Side-chain recognition between a minibinder and a DUF2949 protein

The target is a DUF2949 domain-containing protein from Cyanophyceae, and the sequence shown may be a single domain of it.

Target sequence: MTNNSNLNLFTTEGETMSPANYSKFIDFLQKDLSISAASIDVALRHREQDPGPLPMILWQYGLVTLDQLNQIYDWLESAVV

Starting design, a minibinder of 74 residues: MSERARRKAFRMARDLYEYIKNPPVDISEDDVEDLKRLVLRLVDPDNKEDVKKVESLFDMAMKILREKKKAAAQ

In silico complex, binder last:
Amino acid sequence: MTNNSNLNLFTTEGETMSPANYSKFIDFLQKDLSISAASIDVALRHREQDPGPLPMILWQYGLVTLDQLNQIYDWLESAVV
Amino acid sequence: MSERARRKAFRMARDLYEYIKNPPVDISEDDVEDLKRLVLRLVDPDNKEDVKKVESLFDMAMKILREKKKAAAQ
Repeated sequence: MTNNSNLNLFTTEGETMSPANYSKFIDFLQKDLSISAASIDVALRHREQDPGPLPMILWQYGLVTLDQLNQIYDWLESAVV
Repeated sequence: MSERARRKAFRMARDLYEYIKNPPVDISEDDVEDLKRLVLRLVDPDNKEDVKKVESLFDMAMKILREKKKAAAQ
């Protein structure tokens, strides 16, 4: 049994990101922030090579603005809803 | 004053610090300062301990960025 509790790229709030929560996050990016599937795919491919915090990767690749980054972190802190 | 806002602020600061340790794309100093400004707006200015912790994290991140630039310039 691998350490599945550490699957979460965002770490440490004590929750792992389930496949369902990951799907909701991608849906949030596409529908609420209007980020294209192509842009998300670019970020995910680079995350496979350099496993850093996904929101920072999105921001530094120019795929989200700072205001959108702020909204991403709001989503992450309210995910228990 | 919100515990959620405080958690958000520290999560953003820690994520930036982790990003800078191993950045797939180099981050500019202007972007670090922009994020710092945003994060500090989420922290209660009367809580000087939290302000100091956030500023320290961003200062440490800036030092790493400068060390990386120095190594690359050799």

All structures and outcomes here are computed rather than measured, so real binding may differ.

The starting design lays its first helix along the target. At one end, binder Arg7 and Arg11 form salt bridges with target Glu77, while binder Lys8 pairs with target Asp74 and hydrogen-bonds to Asn70. Further along, binder Met12 and Asp15 meet target Tyr73, and binder Leu16 and Tyr19 rest on target Met56. The following loop passes target Gln60 and Tyr61. The second helix then brings binder Asp31, Leu35 and Leu38 against a surface that includes target Trp59 and Leu66.

Each trial makes one or more replacements in the parent, meaning the best binder design so far.

1. Arg4 to Ser, Lys8 to Gly, Met12 to Leu and Leu35 to Phe are together predicted to be severely damaging. The variant cannot be placed reliably on the target, so its contacts are unknown. Glycine cannot supply the lysine's bonds to target Asn70 and Asp74, and it tends to loosen helices, but the other replacements may share the blame.

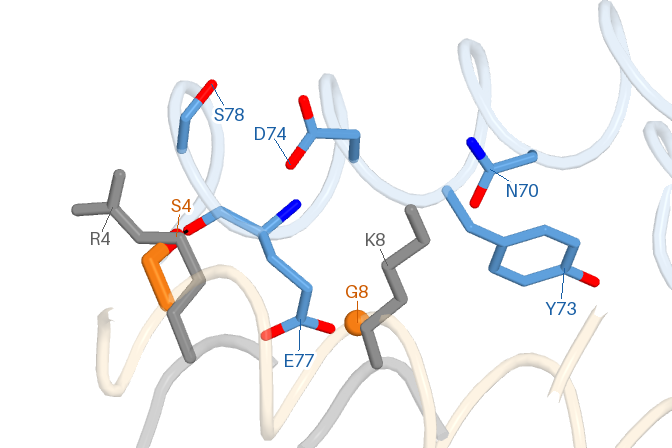
Lys8 to Gly and Arg4 to Ser near target Asn70, Asp74 and Glu77, with old side chains in gray, new ones in orange and target residues in blue. These views use one predicted model apiece and draw its polar contacts as dashes; only those that persist from model to model count as bonds in the text.

2. Asp31 to Gln is predicted to be tolerated, and the parent stays as it is. Glutamine still lies against target Trp59 but gives up the hydrogen bond to target Gln60, which binder Tyr19 now engages. The loop gains contact with target Trp59 and leaves Tyr61, so gains and losses appear to cancel.

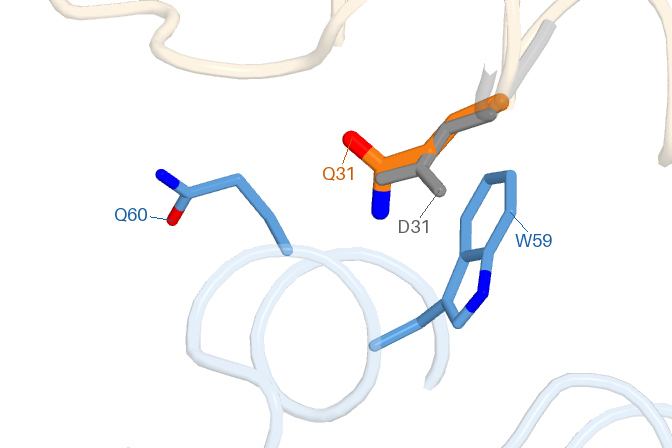
Asp31 to Gln beside target Trp59 and Gln60.

3. Combining Arg7 to Lys, Arg11 to Tyr, Met12 to Phe and Ile27 to Asn is predicted to be highly damaging. No dependable arrangement of the complex emerges. Tyrosine cannot keep the salt bridge from position 11 to target Glu77, and the new rings may crowd target Tyr73, though neither effect is tested alone.

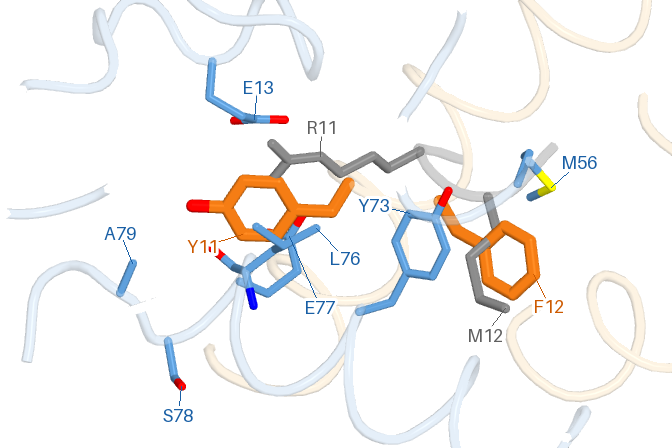
Arg11 to Tyr and Met12 to Phe, laid onto the parent's pose, with target Met56, Tyr73, Leu76 and Glu77.

4. For Asn22 to Leu the prediction is neutral, and the replacement is not kept. The asparagine has no steady partner, and leucine only grazes target Pro51 and Gly52. Binder Tyr19 and the Asp26 backbone gain hydrogen bonds to target Gln60, while the loop loses packing against target Gln60 and Tyr61.

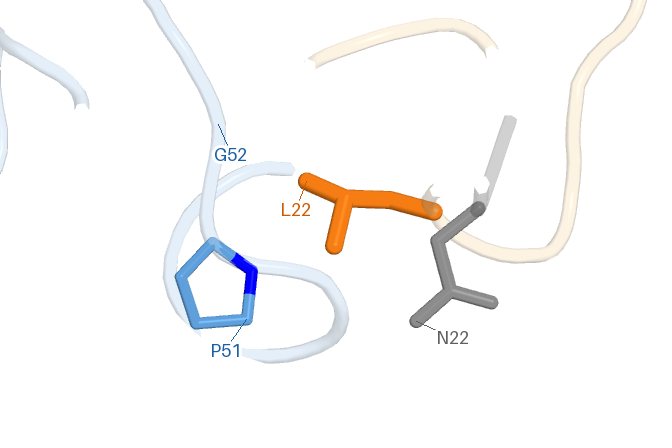
Asn22 to Leu near target Pro51 and Gly52.

5. Arg7 to Pro, Tyr19 to Leu, Asp31 to Val and Leu35 to Gln are predicted to be very damaging as a set. The binder's position becomes uncertain. Proline removes a charge facing target Glu77 and may distort the first helix, while glutamine puts a polar group where leucine covered target Met56 and Trp59. Either could contribute.

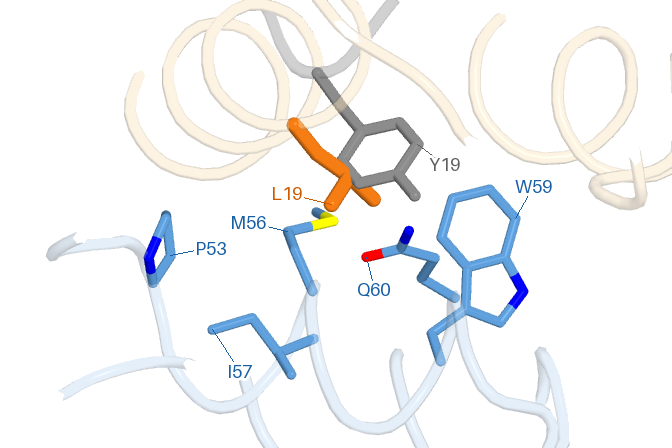
Tyr19 to Leu with target Pro53, Met56, Ile57 and Gln60.

6. The replacements Arg7 to Tyr, Lys8 to His and Arg11 to Phe are predicted to be strongly damaging. Histidine preserves the hydrogen bonding to target Asn70, and tyrosine touches target Glu77, but phenylalanine hardly reaches target Tyr73. The salt bridges from these positions to target Asp74 and Glu77 all disappear. This suggests that the acidic patch needs positive charge, for which aromatic bulk is a poor substitute.

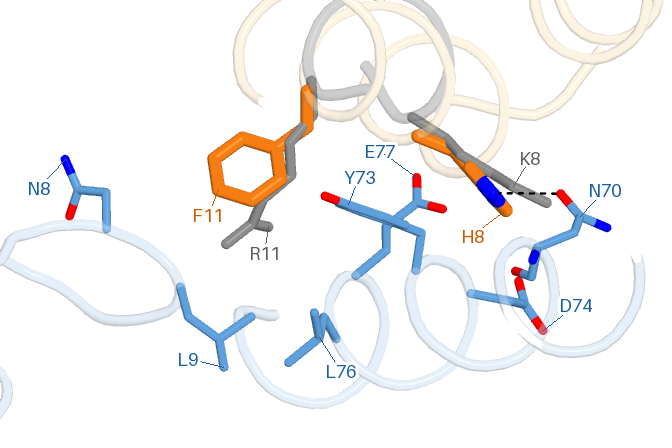
Lys8 to His and Arg11 to Phe with target Asn70, Tyr73, Asp74 and Glu77.

7. Made together, Arg11 to His, Asp15 to Ile, Ser28 to Glu and Leu38 to Ile are predicted to be severely damaging. The modelled complex is too uncertain to yield contacts. Histidine, short and mostly uncharged, is unlikely to pair with target Glu77 as arginine does, and isoleucine cannot hydrogen-bond to target Tyr73 through its side chain. The individual costs cannot be separated.

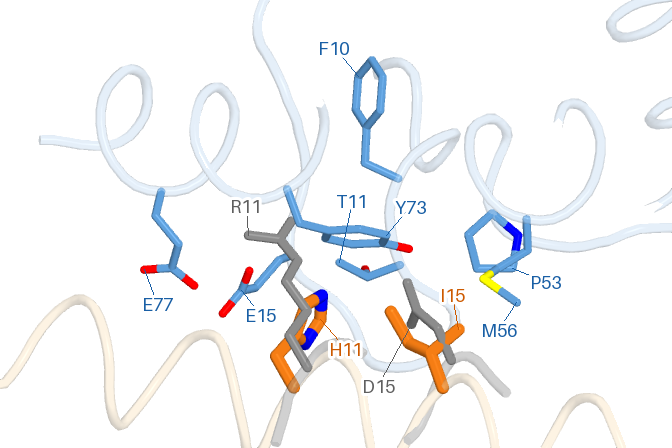
Arg11 to His and Asp15 to Ile with target Pro53, Met56, Tyr73 and Glu77.

8. Asp15 to Glu, Pro24 to His and Asp31 to Gln are predicted to be advantageous, and this variant becomes the parent. Glutamate keeps the aspartate's contacts with target Pro53, Met56 and Tyr73. The loop changes partners: it leaves target Tyr61, His24 hydrogen-bonds to target Asp50, and binder Asn22 bonds to the backbone of target Pro51. Since Asp31 to Gln was neutral alone, the loop is a plausible, unproven source of the gain.

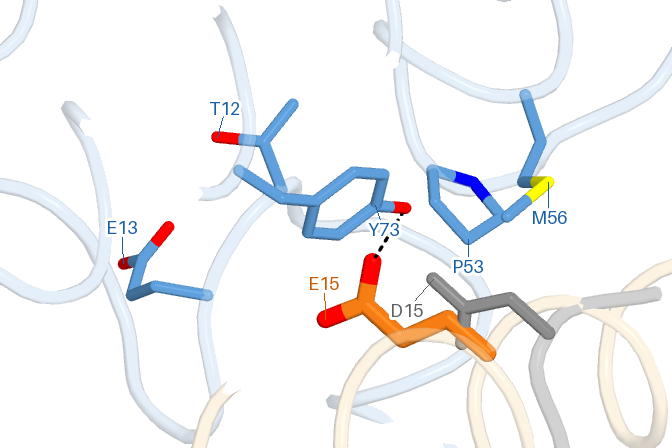
Asp15 to Glu with target Pro53, Met56 and Tyr73.

9. Glu15 to Ala is predicted to be tolerated, with the parent keeping its glutamate. Alanine still touches target Met56 but loses target Pro53 and Tyr73, while binder Arg4 and Arg11 gain hydrogen bonds elsewhere. The bond from position 15 to target Tyr73 therefore seems dispensable, or at least easily compensated.

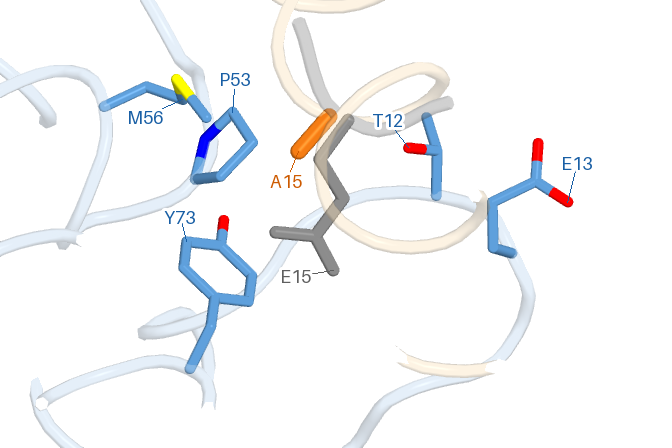
Glu15 to Ala beside target Pro53, Met56 and Tyr73.

10. Asn22 to Leu, made in the present parent, is predicted to be advantageous and is carried forward. Leucine trades the hydrogen bond to target Pro51 for packing against target Asp50, which also gains contacts with binder Val25 and the His24 backbone. The same replacement was neutral in trial 4, so its value probably depends on the loop already lying near target Asp50.

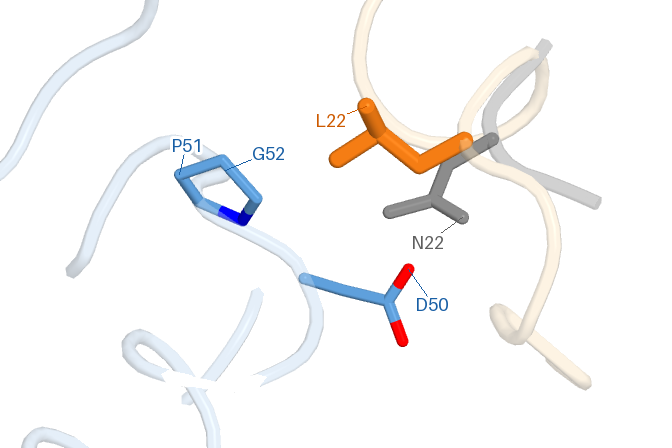
Asn22 to Leu with target Asp50, Pro51 and Gly52.

11. The set of Lys8 to Ser, Met12 to Arg and Tyr19 to Val is predicted to be highly damaging. Serine loses the bonds to target Asn70 and Asp74. The new arginine takes up both partners but lacks the methionine's contact with target Leu69. Valine retains only target Met56 from the broad surface that tyrosine covered. Restoring a salt bridge from another position is apparently not enough to offset these losses.

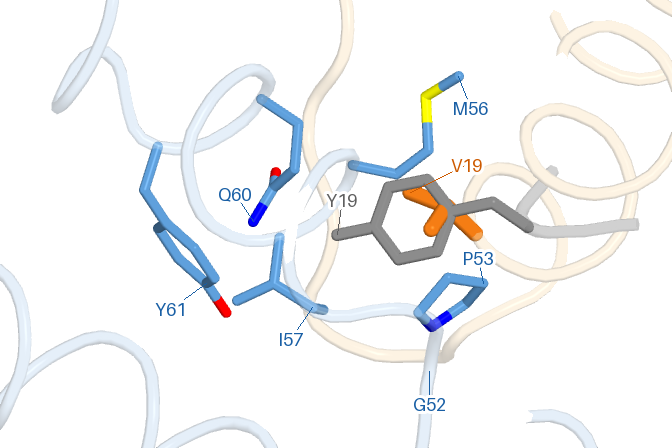
Tyr19 to Val with target Gly52, Pro53, Met56, Ile57 and Gln60.

12. Lys21 to Gln is predicted to make little difference and is not adopted. Neither side chain has a lasting contact with the target, which fits a position outside the interface.

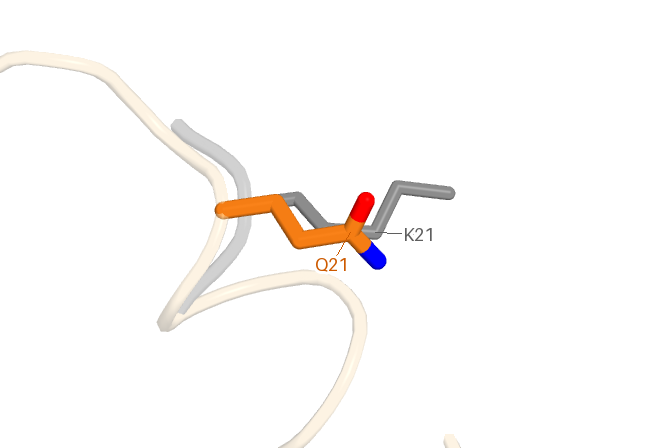
Lys21 to Gln, with no target residue near enough to be drawn.

13. Leu16 to Lys is predicted to be severely damaging. Leucine rests on target Met56, whereas lysine finds no steady partner and the binder sits differently on the target. The likely cause is the cost of burying a charge against a nonpolar surface. Here the effect can be assigned to a single replacement.

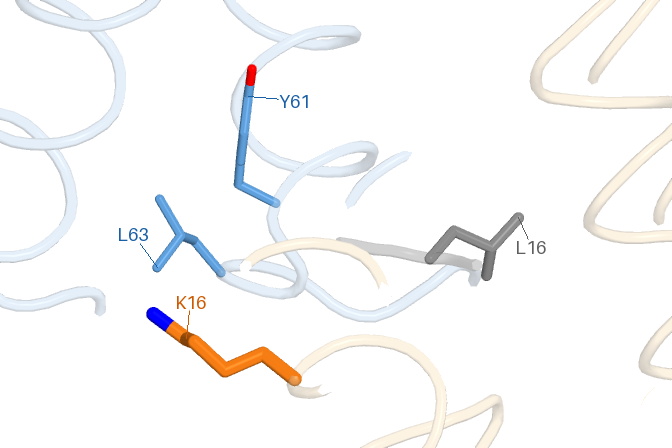
Leu16 to Lys, with the parent laid onto the new pose, near target Tyr61 and Leu63.

14. With Arg7 to Pro, Val25 to His and Gln31 to Val, the predicted effect is very damaging. Proline forfeits the salt bridge to target Glu77, and nearby binder Arg4 and Lys8 also lose contacts, as might follow from a disturbed helix. Histidine only brushes target Asp50. Valine stays on target Trp59 but cannot make the glutamine's hydrogen bonds to the target backbone.

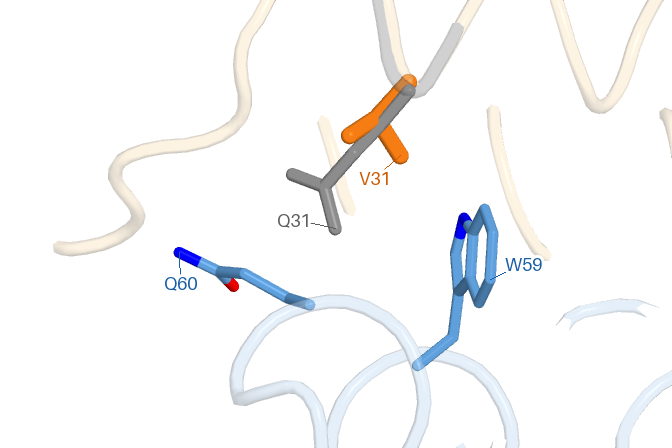
Gln31 to Val beside target Trp59 and Gln60.

15. Met12 to Ile, Glu15 to Leu, Asp26 to His and Ile27 to Thr are jointly predicted to be damaging. Isoleucine loses target Leu69, leucine loses target Met56 and the bond to Tyr73, and the backbone at position 26 no longer bonds to target Gln60. Threonine keeps the existing contacts. Binder Lys8 and Arg11 also lose some of their hold, so the cost may be spread over several sites.

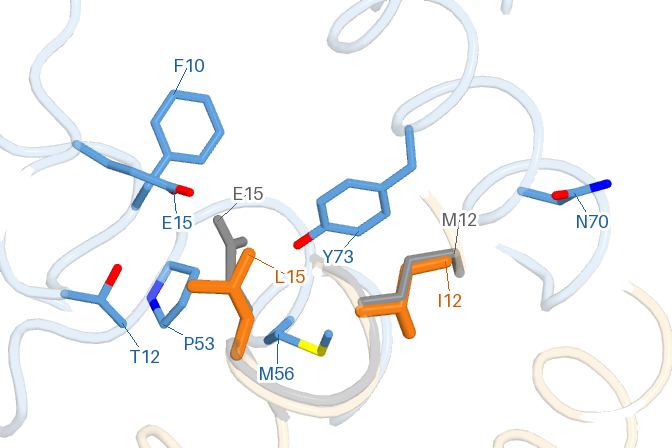
Glu15 to Leu and Met12 to Ile with target Pro53, Met56, Asn70 and Tyr73.

16. Introducing Arg4 to Lys, Glu15 to Phe and Leu16 to Gln is predicted to be damaging. Lysine meets target Glu77 and Ser78, and phenylalanine reaches target Phe10 and Thr12 without bonding to Tyr73. Meanwhile, other binder residues lose packing against target Trp59, Leu69 and Leu76. Glutamine stays on target Met56, but trial 13 suggests that polarity is unwelcome there.

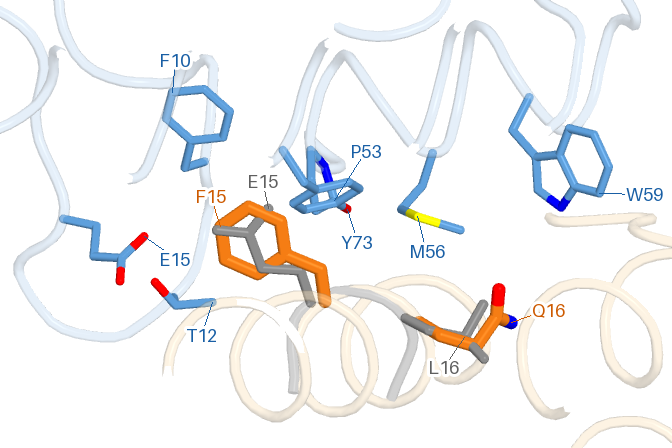
Glu15 to Phe and Leu16 to Gln with target Phe10, Thr12, Met56 and Tyr73.

17. Glu18 to Ser, Tyr19 to His, Asp26 to Met and Ser28 to Pro are predicted to be advantageous, and all pass into the parent. Histidine keeps most of the tyrosine's packing and its hydrogen bond to target Gln60, and binder Leu35 gains target Leu66. The other new side chains have little or no target contact, and position 26 loses its backbone bond. The contacts do not clearly explain the gain.

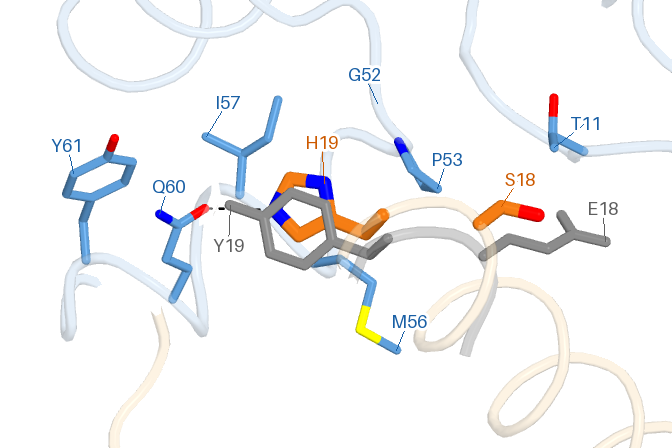
Tyr19 to His and Glu18 to Ser with target Pro53, Met56, Ile57 and Gln60.

18. His19 to Asp is predicted to be tolerated, leaving the parent unchanged. Aspartate stays against target Pro53 and Met56 but loses Ile57 and the bond to Gln60. In this setting, neither a ring nor that hydrogen bond appears essential.

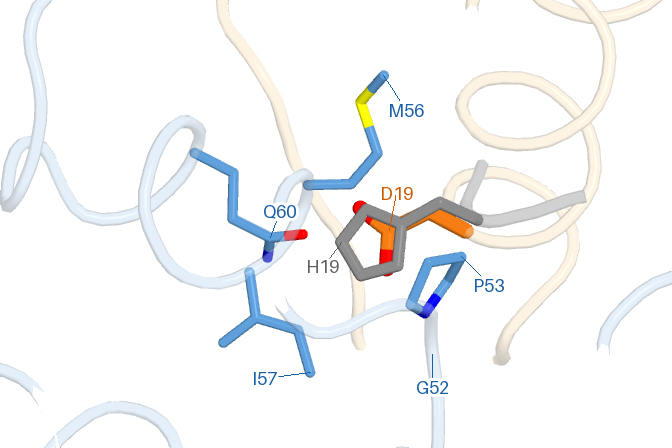
His19 to Asp near target Pro53, Met56, Ile57 and Gln60.

19. The prediction for Gln31 to Arg is neutral, and glutamine remains. Arginine likewise lies along target Trp59 and bonds to its backbone, also reaching the backbone of target Gln60. Both side chains offer an aliphatic stem ending in a hydrogen-bond donor, which may explain their equivalence.

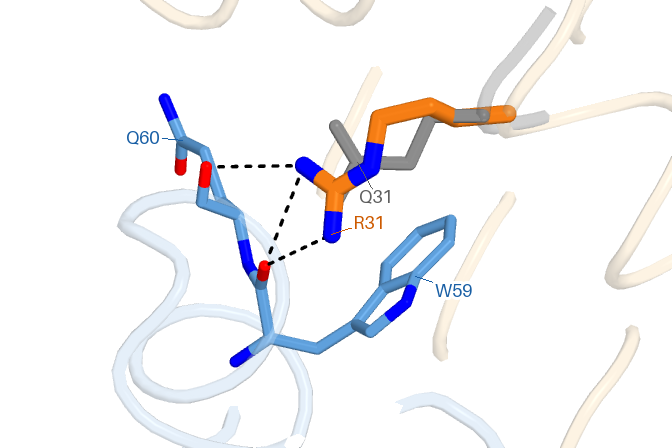
Gln31 to Arg beside target Trp59 and Gln60.

The best design is the one from trial 17: MSERARRKAFRMARELYSHIKLPHVMIPEDQVEDLKRLVLRLVDPDNKEDVKKVESLFDMAMKILREKKKAAAQ

It carries Asp15 to Glu, Glu18 to Ser, Tyr19 to His, Asn22 to Leu, Pro24 to His, Asp26 to Met, Ser28 to Pro and Asp31 to Gln. It is predicted to be far better than the starting design, and its interface is modelled with confidence.

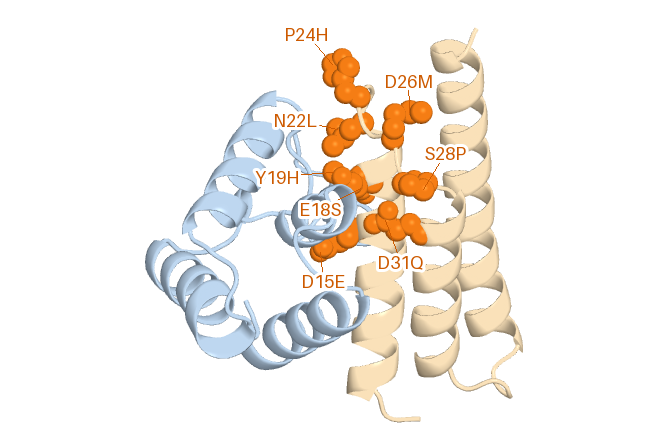
The whole final complex, with the target in pale blue, the binder in pale orange and side chains that differ from the start as orange spheres.

The predictions favor a binder that presents long, positively charged side chains at positions 7, 8 and 11 to target Asp74 and Glu77. Every variant altering these fares much worse, although none changes just one residue. Beside them the favored surface is nonpolar: binder Met12 on target Leu69 and Tyr73, binder Leu16 on target Met56, and binder Leu35 and Leu38 over the region of target Trp59 and Leu66. Of these, only Leu16 is tested alone.

In the loop, the predictions favor binder His24 together with Leu22, giving hydrogen bonding and packing around target Asp50, while binder Ile27 covers target Trp59 and Gln60. Other binder positions allow more choice, with Glu or Ala at 15, His or Asp at 19, and Asp, Gln or Arg at 31 faring similarly where compared. The clearest thing to avoid is a charge such as lysine at position 16. The combined replacements also argue against aromatic substitutes for the basic residues, and against proline or glycine in the first helix.